Designing a small binder for a Strongyloidea ankyrin repeat protein

The target is an ankyrin repeat protein from Strongyloidea.

Target sequence: MSDTVEKGRLSNKSEKGETETHSTDLLLENNAPAEHVVDEWLASGDVAKLEQLVLDGRGHLLKEKTAVNAASKEFLRGLTVYQSKIDAIHKAVEDGDVRRVKSLIDRQQLALARDSYGMTPLHKALLHGQTNTVRHLLAKYPQCVNATDHFHA

Starting binder sequence: MAEKDIERLLKKAKKVKTEKDLEKWADEAYKVLKKMKNVKFPGSGIGDEDGNIYAMSMSKKKFKKLVMEFPEAVAQFLQRLLELLRRRRRRR

Predicted starting complex, target first:
Amino acid sequence: MSDTVEKGRLSNKSEKGETETHSTDLLLENNAPAEHVVDEWLASGDVAKLEQLVLDGRGHLLKEKTAVNAASKEFLRGLTVYQSKIDAIHKAVEDGDVRRVKSLIDRQQLALARDSYGMTPLHKALLHGQTNTVRHLLAKYPQCVNATDHFHA
Amino acid sequence: MAEKDIERLLKKAKKVKTEKDLEKWADEAYKVLKKMKNVKFPGSGIGDEDGNIYAMSMSKKKFKKLVMEFPEAVAQFLQRLLELLRRRRRRR
Repeated sequence: MSDTVEKGRLSNKSEKGETETHSTDLLLENNAPAEHVVDEWLASGDVAKLEQLVLDGRGHLLKEKTAVNAASKEFLRGLTVYQSKIDAIHKAVEDGDVRRVKSLIDRQQLALARDSYGMTPLHKALLHGQTNTVRHLLAKYPQCVNATDHFHA
Repeated sequence: MAEKDIERLLKKAKKVKTEKDLEKWADEAYKVLKKMKNVKFPGSGIGDEDGNIYAMSMSKKKFKKLVMEFPEAVAQFLQRLLELLRRRRRRR
């Protein structure tokens, strides 16, 4: 249980930001990692990246994968349960079961968890006309809507 | 054509300057989304072989209120629908 090392992550942030902006800041339309990048994450035990794949609705990229790294192995062992929780969130949103949505979404990352179509719980609520769920998500998890500015010119 | 309509809506969003503009935009967005209730999305798998997704059941009044309160959430949703529609065309 070595959680004390993670507090030094600030130095890694500044260096990481420069490696992702390849010339001209072109954004690939899928922005999905190549298979060899996923394999590198599995080999190195980069559980944060593996988890983000699942949260991005790309958990299928981990299907049938194995890992030698102990942390990756443990993450893969829990993958089905983790995916099931995300699926349950989307089902509760679809059904308009706001109480179940509140119970299942117990942290900010889950409020942003995408289904296989790339839809967040907010998008799913809008798709199915679940007004109370929309208001709940936006009130408690306003980050569901950040990053894009369609209305400012 | 839902794809063209959504593209037009997102383009028009950049020209919205007043609450009146936003209300007009909301009226147009509701019409587009209401038309989409029979639009097929690839890989939905729910219901039938065509993968139909239930699109819009919200009343116009409720929808407009949400647009006035959270316009960017609605636009982000429209952007996501546009991406899904473009993916459907690329499949063939």

Every structure here is predicted, and every binding outcome is inferred from those predictions rather than measured.

Round 1. According to the structural model, combining Leu10→Ile, Leu66→Glu and Arg80→Ile greatly decreases binding to the target. In the starting binder, Leu10 rests on target His150, Leu66 on target Thr131 and Val134, and Arg80 on target Gly118, Met119 and His123, with a hydrogen bond to the Tyr117 backbone. The variant has no reliable placement. Burying a charged glutamate could be costly, but the three effects cannot be separated. The starting binder remains the parent sequence.

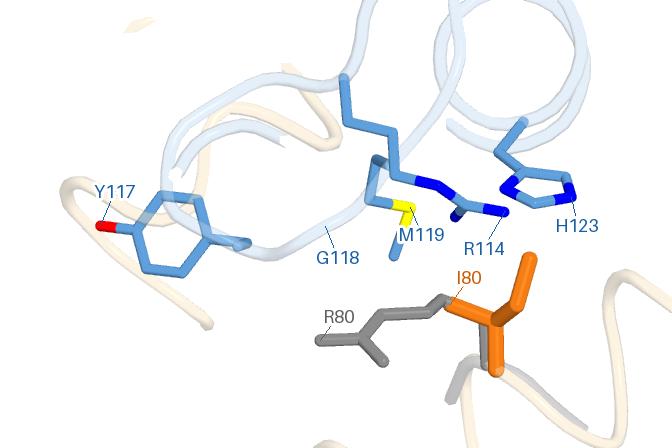
Arg80→Ile, with the variant overlaid on the earlier pose near target Tyr117, Met119 and His123, shows the old side chain in gray, the new in orange and target residues in blue. Only one of the repeated predictions is pictured each time, with dashes for its possible hydrogen bonds; the text counts only contacts that most of the models share.

Round 2. The Leu84→Val variant is predicted to bind about as strongly as the parent sequence. Leu84, in the binder's fourth helix, lies against target Tyr117, whereas the shorter valine only grazes target Met119. The binder shifts, bringing its Ile46 onto target Leu127 and its Gln76 onto target Asn146, which may offset the loss. The substitution is not kept.

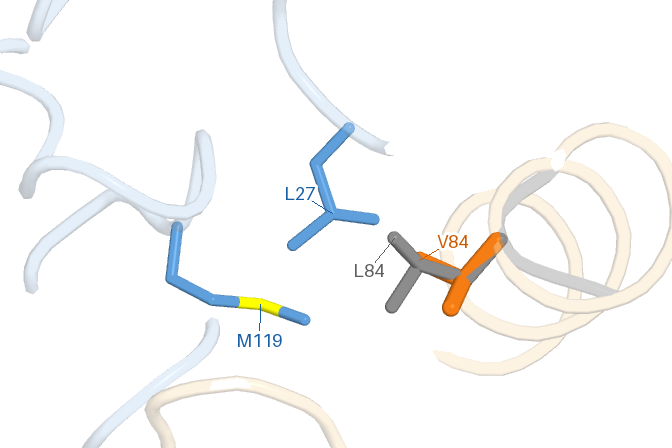
Leu84→Val appears near target Leu27 and Met119, with the old binder overlaid on the new pose.

Round 3. Versus the parent sequence, the variant with Gly45→Asn and Arg80→Phe is expected to be the stronger binder. Loop position 45 gives up a faint touch on target Tyr117. Phe80 loses arginine's hydrogen bond but still covers target Gly118, Met119 and His123, a surface that may suit a flat aromatic ring. Binder Gln76 also moves its hydrogen bond from target His123 to the Asn146 backbone. Neither substitution can be credited alone, and both are carried forward.

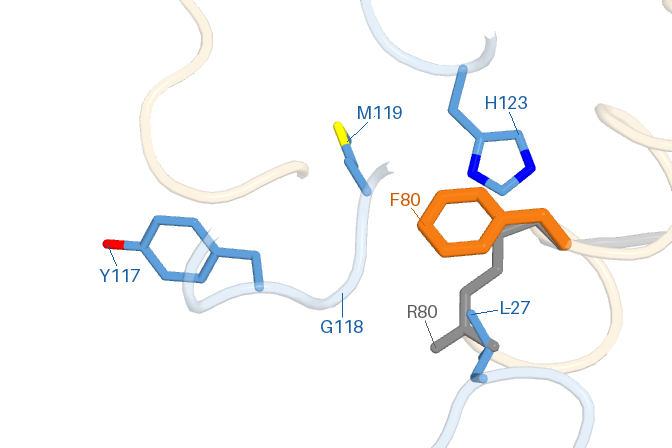
Arg80→Phe appears beside target Gly118, Met119 and His123, with the old binder overlaid on the new pose.

Round 4. In the Phe77→Leu variant, predicted recognition of the target is improved over the parent sequence. From the fourth helix, both side chains press on target His123, Leu126 and Leu127, although the binder shifts its position. The unchanged partners do not explain the gain, but the smaller, more flexible leucine may let the helix settle better on this largely nonpolar patch. Leu77 joins the parent sequence.

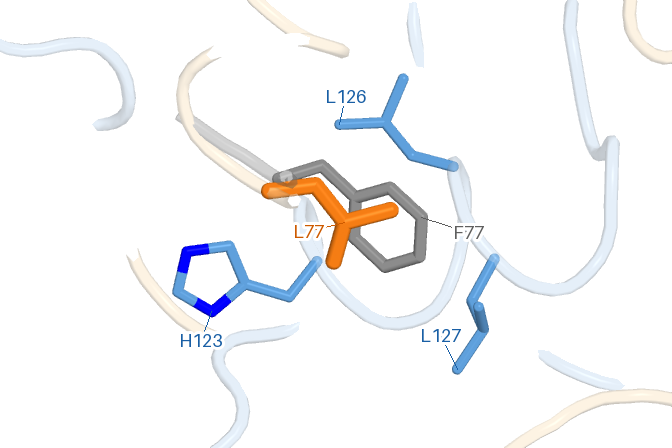
Phe77→Leu is shown with target His123, Leu126 and Leu127.

Round 5. According to the structural model, Asp48→Glu leaves binding essentially unaffected. The substitution lengthens a loop side chain while keeping its charge, and neither version makes a lasting contact with the target. As the pose adjusts, binder Asn45 meets target Ser116 and binder Ala75 leaves target Phe151. The parent sequence stays as it is.

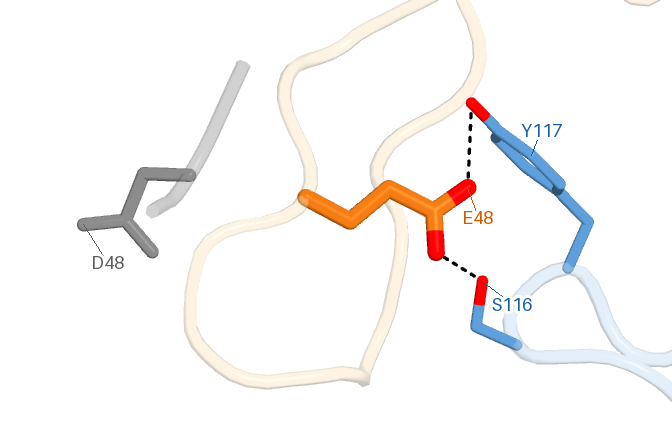
Asp48→Glu appears with target Ser116 and Tyr117, with the old binder overlaid on the new pose.

Round 6. The variant combining Gly43→Pro, Asp48→Glu and Ile53→Val is predicted to bind more strongly. Gly43 only brushes target Ser116 and Tyr117, while Pro43 sits against the tyrosine. In the shifted pose, position 53 trades target Leu127 for Tyr117 and Met119. Proline may both stiffen the binder loop and offer a nonpolar face to the aromatic ring. Glu48 still makes no steady contact and was neutral alone, so the other two substitutions are likelier contributors, in unknown shares. All three enter the parent sequence.

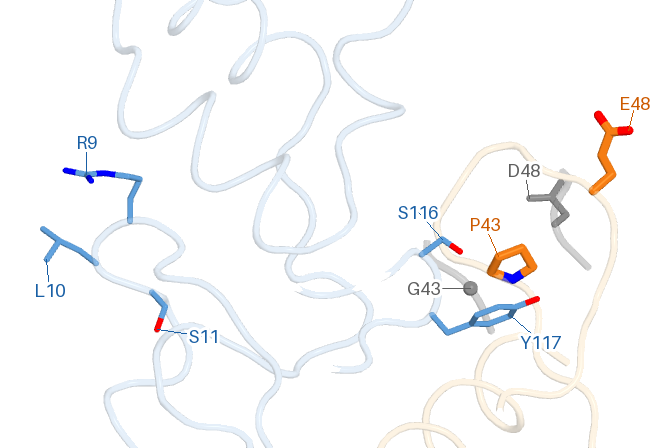
Gly43→Pro and Asp48→Glu are shown with target residues including Ser116 and Tyr117.

Round 7. Versus the parent sequence, the variant with Ala13→Asn and Arg86→Asn is modelled as the weaker binder. Ala13, in the first helix, fits against target His150 and Phe151, and Asn13 holds neither. Binder Leu10 and Trp25 also lose their packing there, and Lys14 its backbone hydrogen bond, while binder Phe41 gains contact with target Tyr117. Position 86 has no steady contact in either form. The likely cause is a larger, polar residue disturbing a snug site, though it is not tested alone. Both substitutions are dropped.

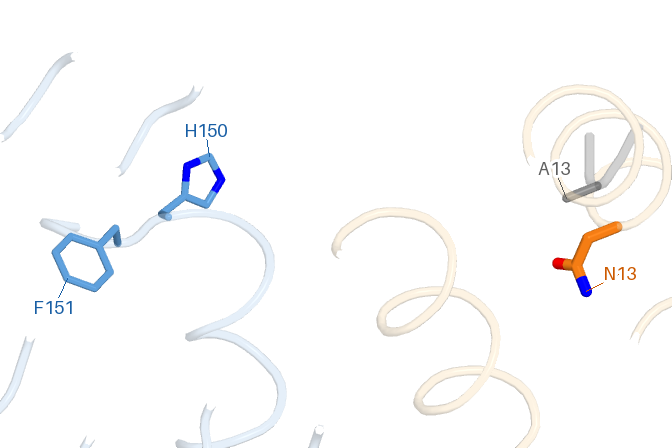
Ala13→Asn is shown with target His150 and Phe151.

Round 8. In the Gln76→Met variant, predicted recognition is about equal to that of the parent sequence. Gln76, in the fourth helix, touches target Val145 and hydrogen bonds to Asn146 and the Thr148 backbone. Methionine gives up those bonds, keeps Val145 and adds target Leu122. Elsewhere, binder Arg87 bonds to the target Tyr117 backbone and binder Leu10 leaves target His150. Nonpolar packing seems able to replace polar bonding here, without net benefit. Gln76 stays.

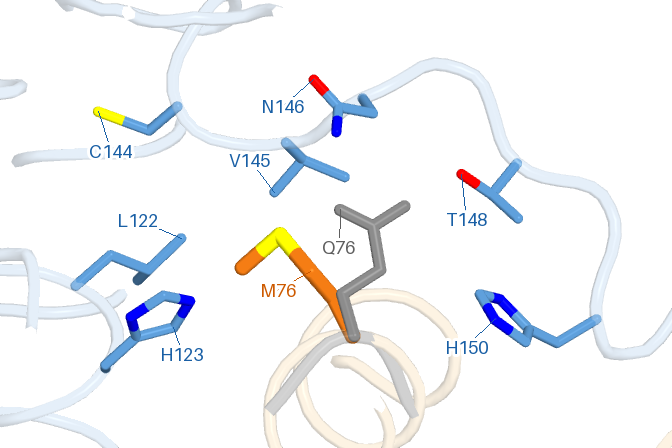
Gln76→Met is shown among target Leu122, Val145, Asn146 and Thr148.

Round 9. According to the structural model, Glu72→Gln makes little difference to binding. Glu72, in the fourth helix, lies near the like charge of target Asp149 but hydrogen bonds to both the side chain and backbone of His150. Neutral glutamine bonds to Asp149 and keeps only the backbone bond to His150, while neighboring contacts rearrange. Relief of repulsion may be balanced by the weaker hold on the histidine. The parent sequence keeps Glu72.

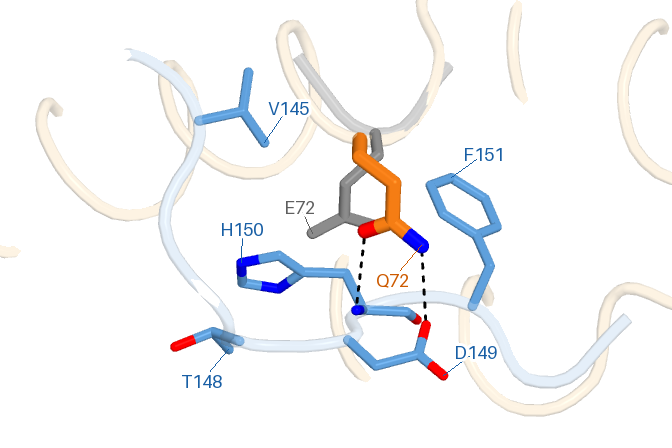
Glu72→Gln is shown beside target Asp149 and His150.

Round 10. The Asp50→Val variant is expected to bind less strongly. Asp50 has no steady target contact, and valine reaches target Leu127. However, binder Ser44, in the same loop, loses its hydrogen bonds to target His60 and Ser116, and binder Glu49 approaches the like charge of target Glu94. The loop apparently rearranges at a cost that new contacts, including binder Ile46 on target Met119, do not repay. Asp50 is retained.

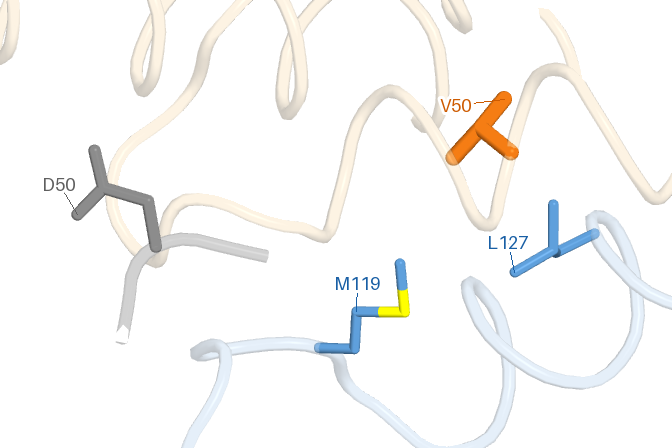
Asp50→Val appears near target Met119 and Leu127, with the old binder overlaid on the new pose.

Round 11. Versus the parent sequence, the Glu69→Asn variant is predicted to be about as good a binder. Glu69, in the third helix, forms a salt bridge with target Arg135, which the shorter, neutral asparagine does not replace. The bridge seems to add little, as is common when water competes for both charges. The parent sequence is unchanged.

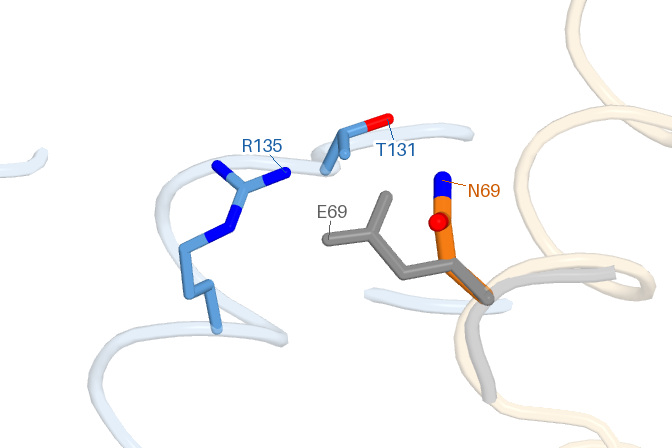
Glu69→Asn is shown with target Thr131 and Arg135.

Round 12. In the variant with Asn45→Leu and Phe70→Asn, predicted recognition is far poorer than in the parent sequence, and no dependable pose emerges. In the parent, Asn45 now touches and hydrogen bonds to target His60. Phe70, just before the fourth helix, covers target Val134, Arg135 and Leu138. Replacing that large ring with a small amide plausibly removes important nonpolar packing, although Leu45 may share responsibility. Neither substitution is kept.

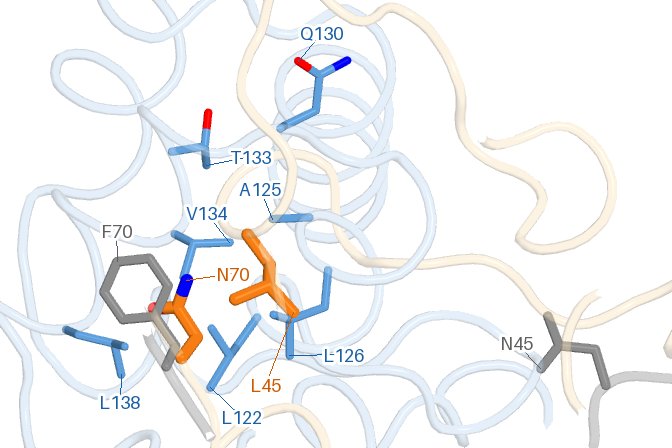
Phe70→Asn and Asn45→Leu are overlaid on the earlier pose, with target residues including Leu126, Val134 and Leu138.

Round 13. According to the structural model, Asn45→Arg leaves binding about the same. Arginine still lies against target His60, but both position 45 and binder Ser44 lose their hydrogen bonds to it. Those bonds therefore appear dispensable, which points tentatively to Phe70→Asn as the larger problem in round 12. Asn45 remains.

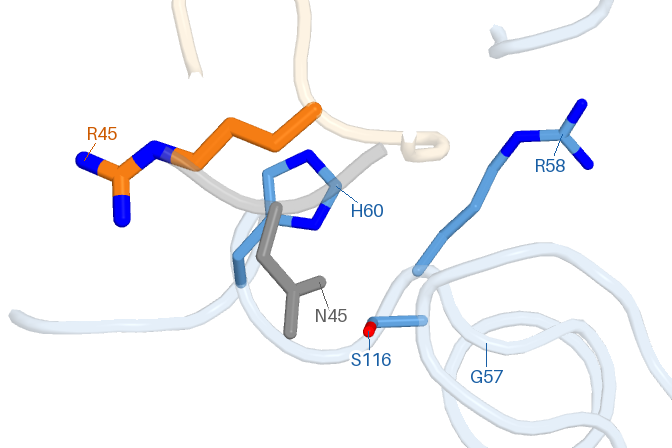
Asn45→Arg is shown with target Arg58, His60 and Ser116.

Round 14. The Gly51→Trp variant is predicted to bind less strongly. Gly51 scarcely meets target Tyr117, whereas tryptophan lies on target Leu127. The binder shifts, its Lys14 meets target Ala153, and its Ser44 loses the hydrogen bonds to target His60 and Ser116. As in round 10, reaching Leu127 coincides with losing the hold on Ser116, suggesting that the loop's shape matters more than added bulk. Gly51 stays.

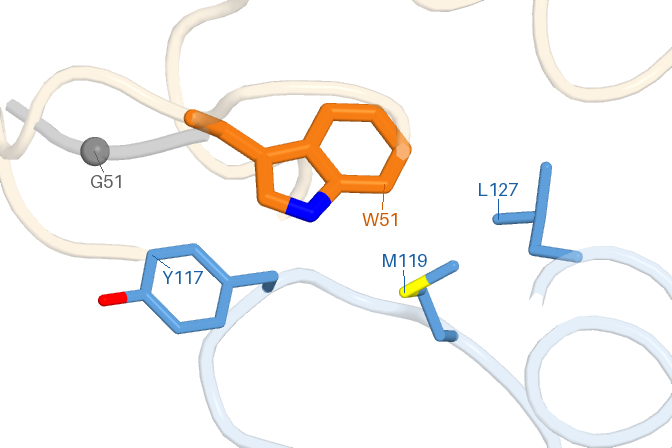
Gly51→Trp is shown with target Tyr117, Met119 and Leu127.

Round 15. Versus the parent sequence, the Ser44→Leu variant is expected to be the stronger binder. Ser44 hydrogen bonds to target His60 and Ser116. Leucine keeps only the bond between its backbone and that of Ser116, but nestles against target Gly57, Arg58, Ser116, Tyr117 and Gly118. Binder Gly51 and Arg87 gain hydrogen bonds to target Tyr117, while binder Asn45 loses its bond to target His60. The branched side chain seems to fill space beside the target's glycines while preserving the backbone anchor. Leu44 is kept.

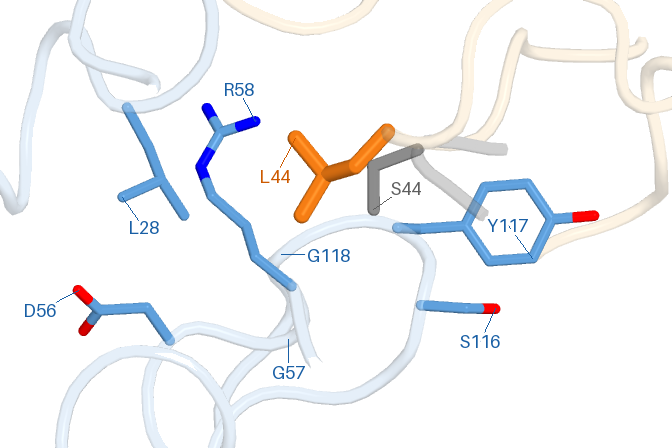
Ser44→Leu is shown among target Gly57, Arg58, Ser116, Tyr117 and Gly118.

The best design carries Gly43→Pro, Ser44→Leu, Gly45→Asn, Asp48→Glu, Ile53→Val, Phe77→Leu and Arg80→Phe. It is predicted to bind far better than the starting binder, with a confidently modelled interface.

Final binder sequence: MAEKDIERLLKKAKKVKTEKDLEKWADEAYKVLKKMKNVKFPPLNIGEEDGNVYAMSMSKKKFKKLVMEFPEAVAQLLQFLLELLRRRRRRR

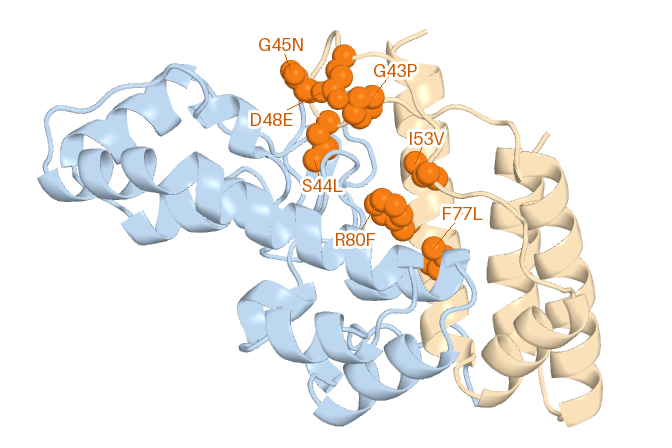
The whole final complex shows the target in pale blue and the binder in pale orange, with side chains that differ from the start as orange spheres.

For this target, the predictions favor well-fitted nonpolar side chains supported by backbone hydrogen bonds. Around target Ser116 to Met119, they favor leucine at binder position 44 and a loop that keeps its backbone bond to Ser116. Binder Pro43, Val53 and Phe80 also pack here, though each was introduced alongside other substitutions. On target His123, Leu126 and Leu127, leucine is preferred to phenylalanine at binder position 77. Binder Leu66 and Phe70 cover the adjoining surface from target Thr131 to Leu138, and small Ala13 helps enclose target His150 and Phe151.

The predictions are largely indifferent to the salt bridge from binder position 69, the charge at 72, glutamine versus methionine at 76, and hydrogen bonds to target His60. They disfavor valine at binder position 50 and tryptophan at 51, both of which appear to unseat the loop. Less certainly, since these were tested only in combinations, they argue against polar or charged replacements at binder positions 13, 66 and 70.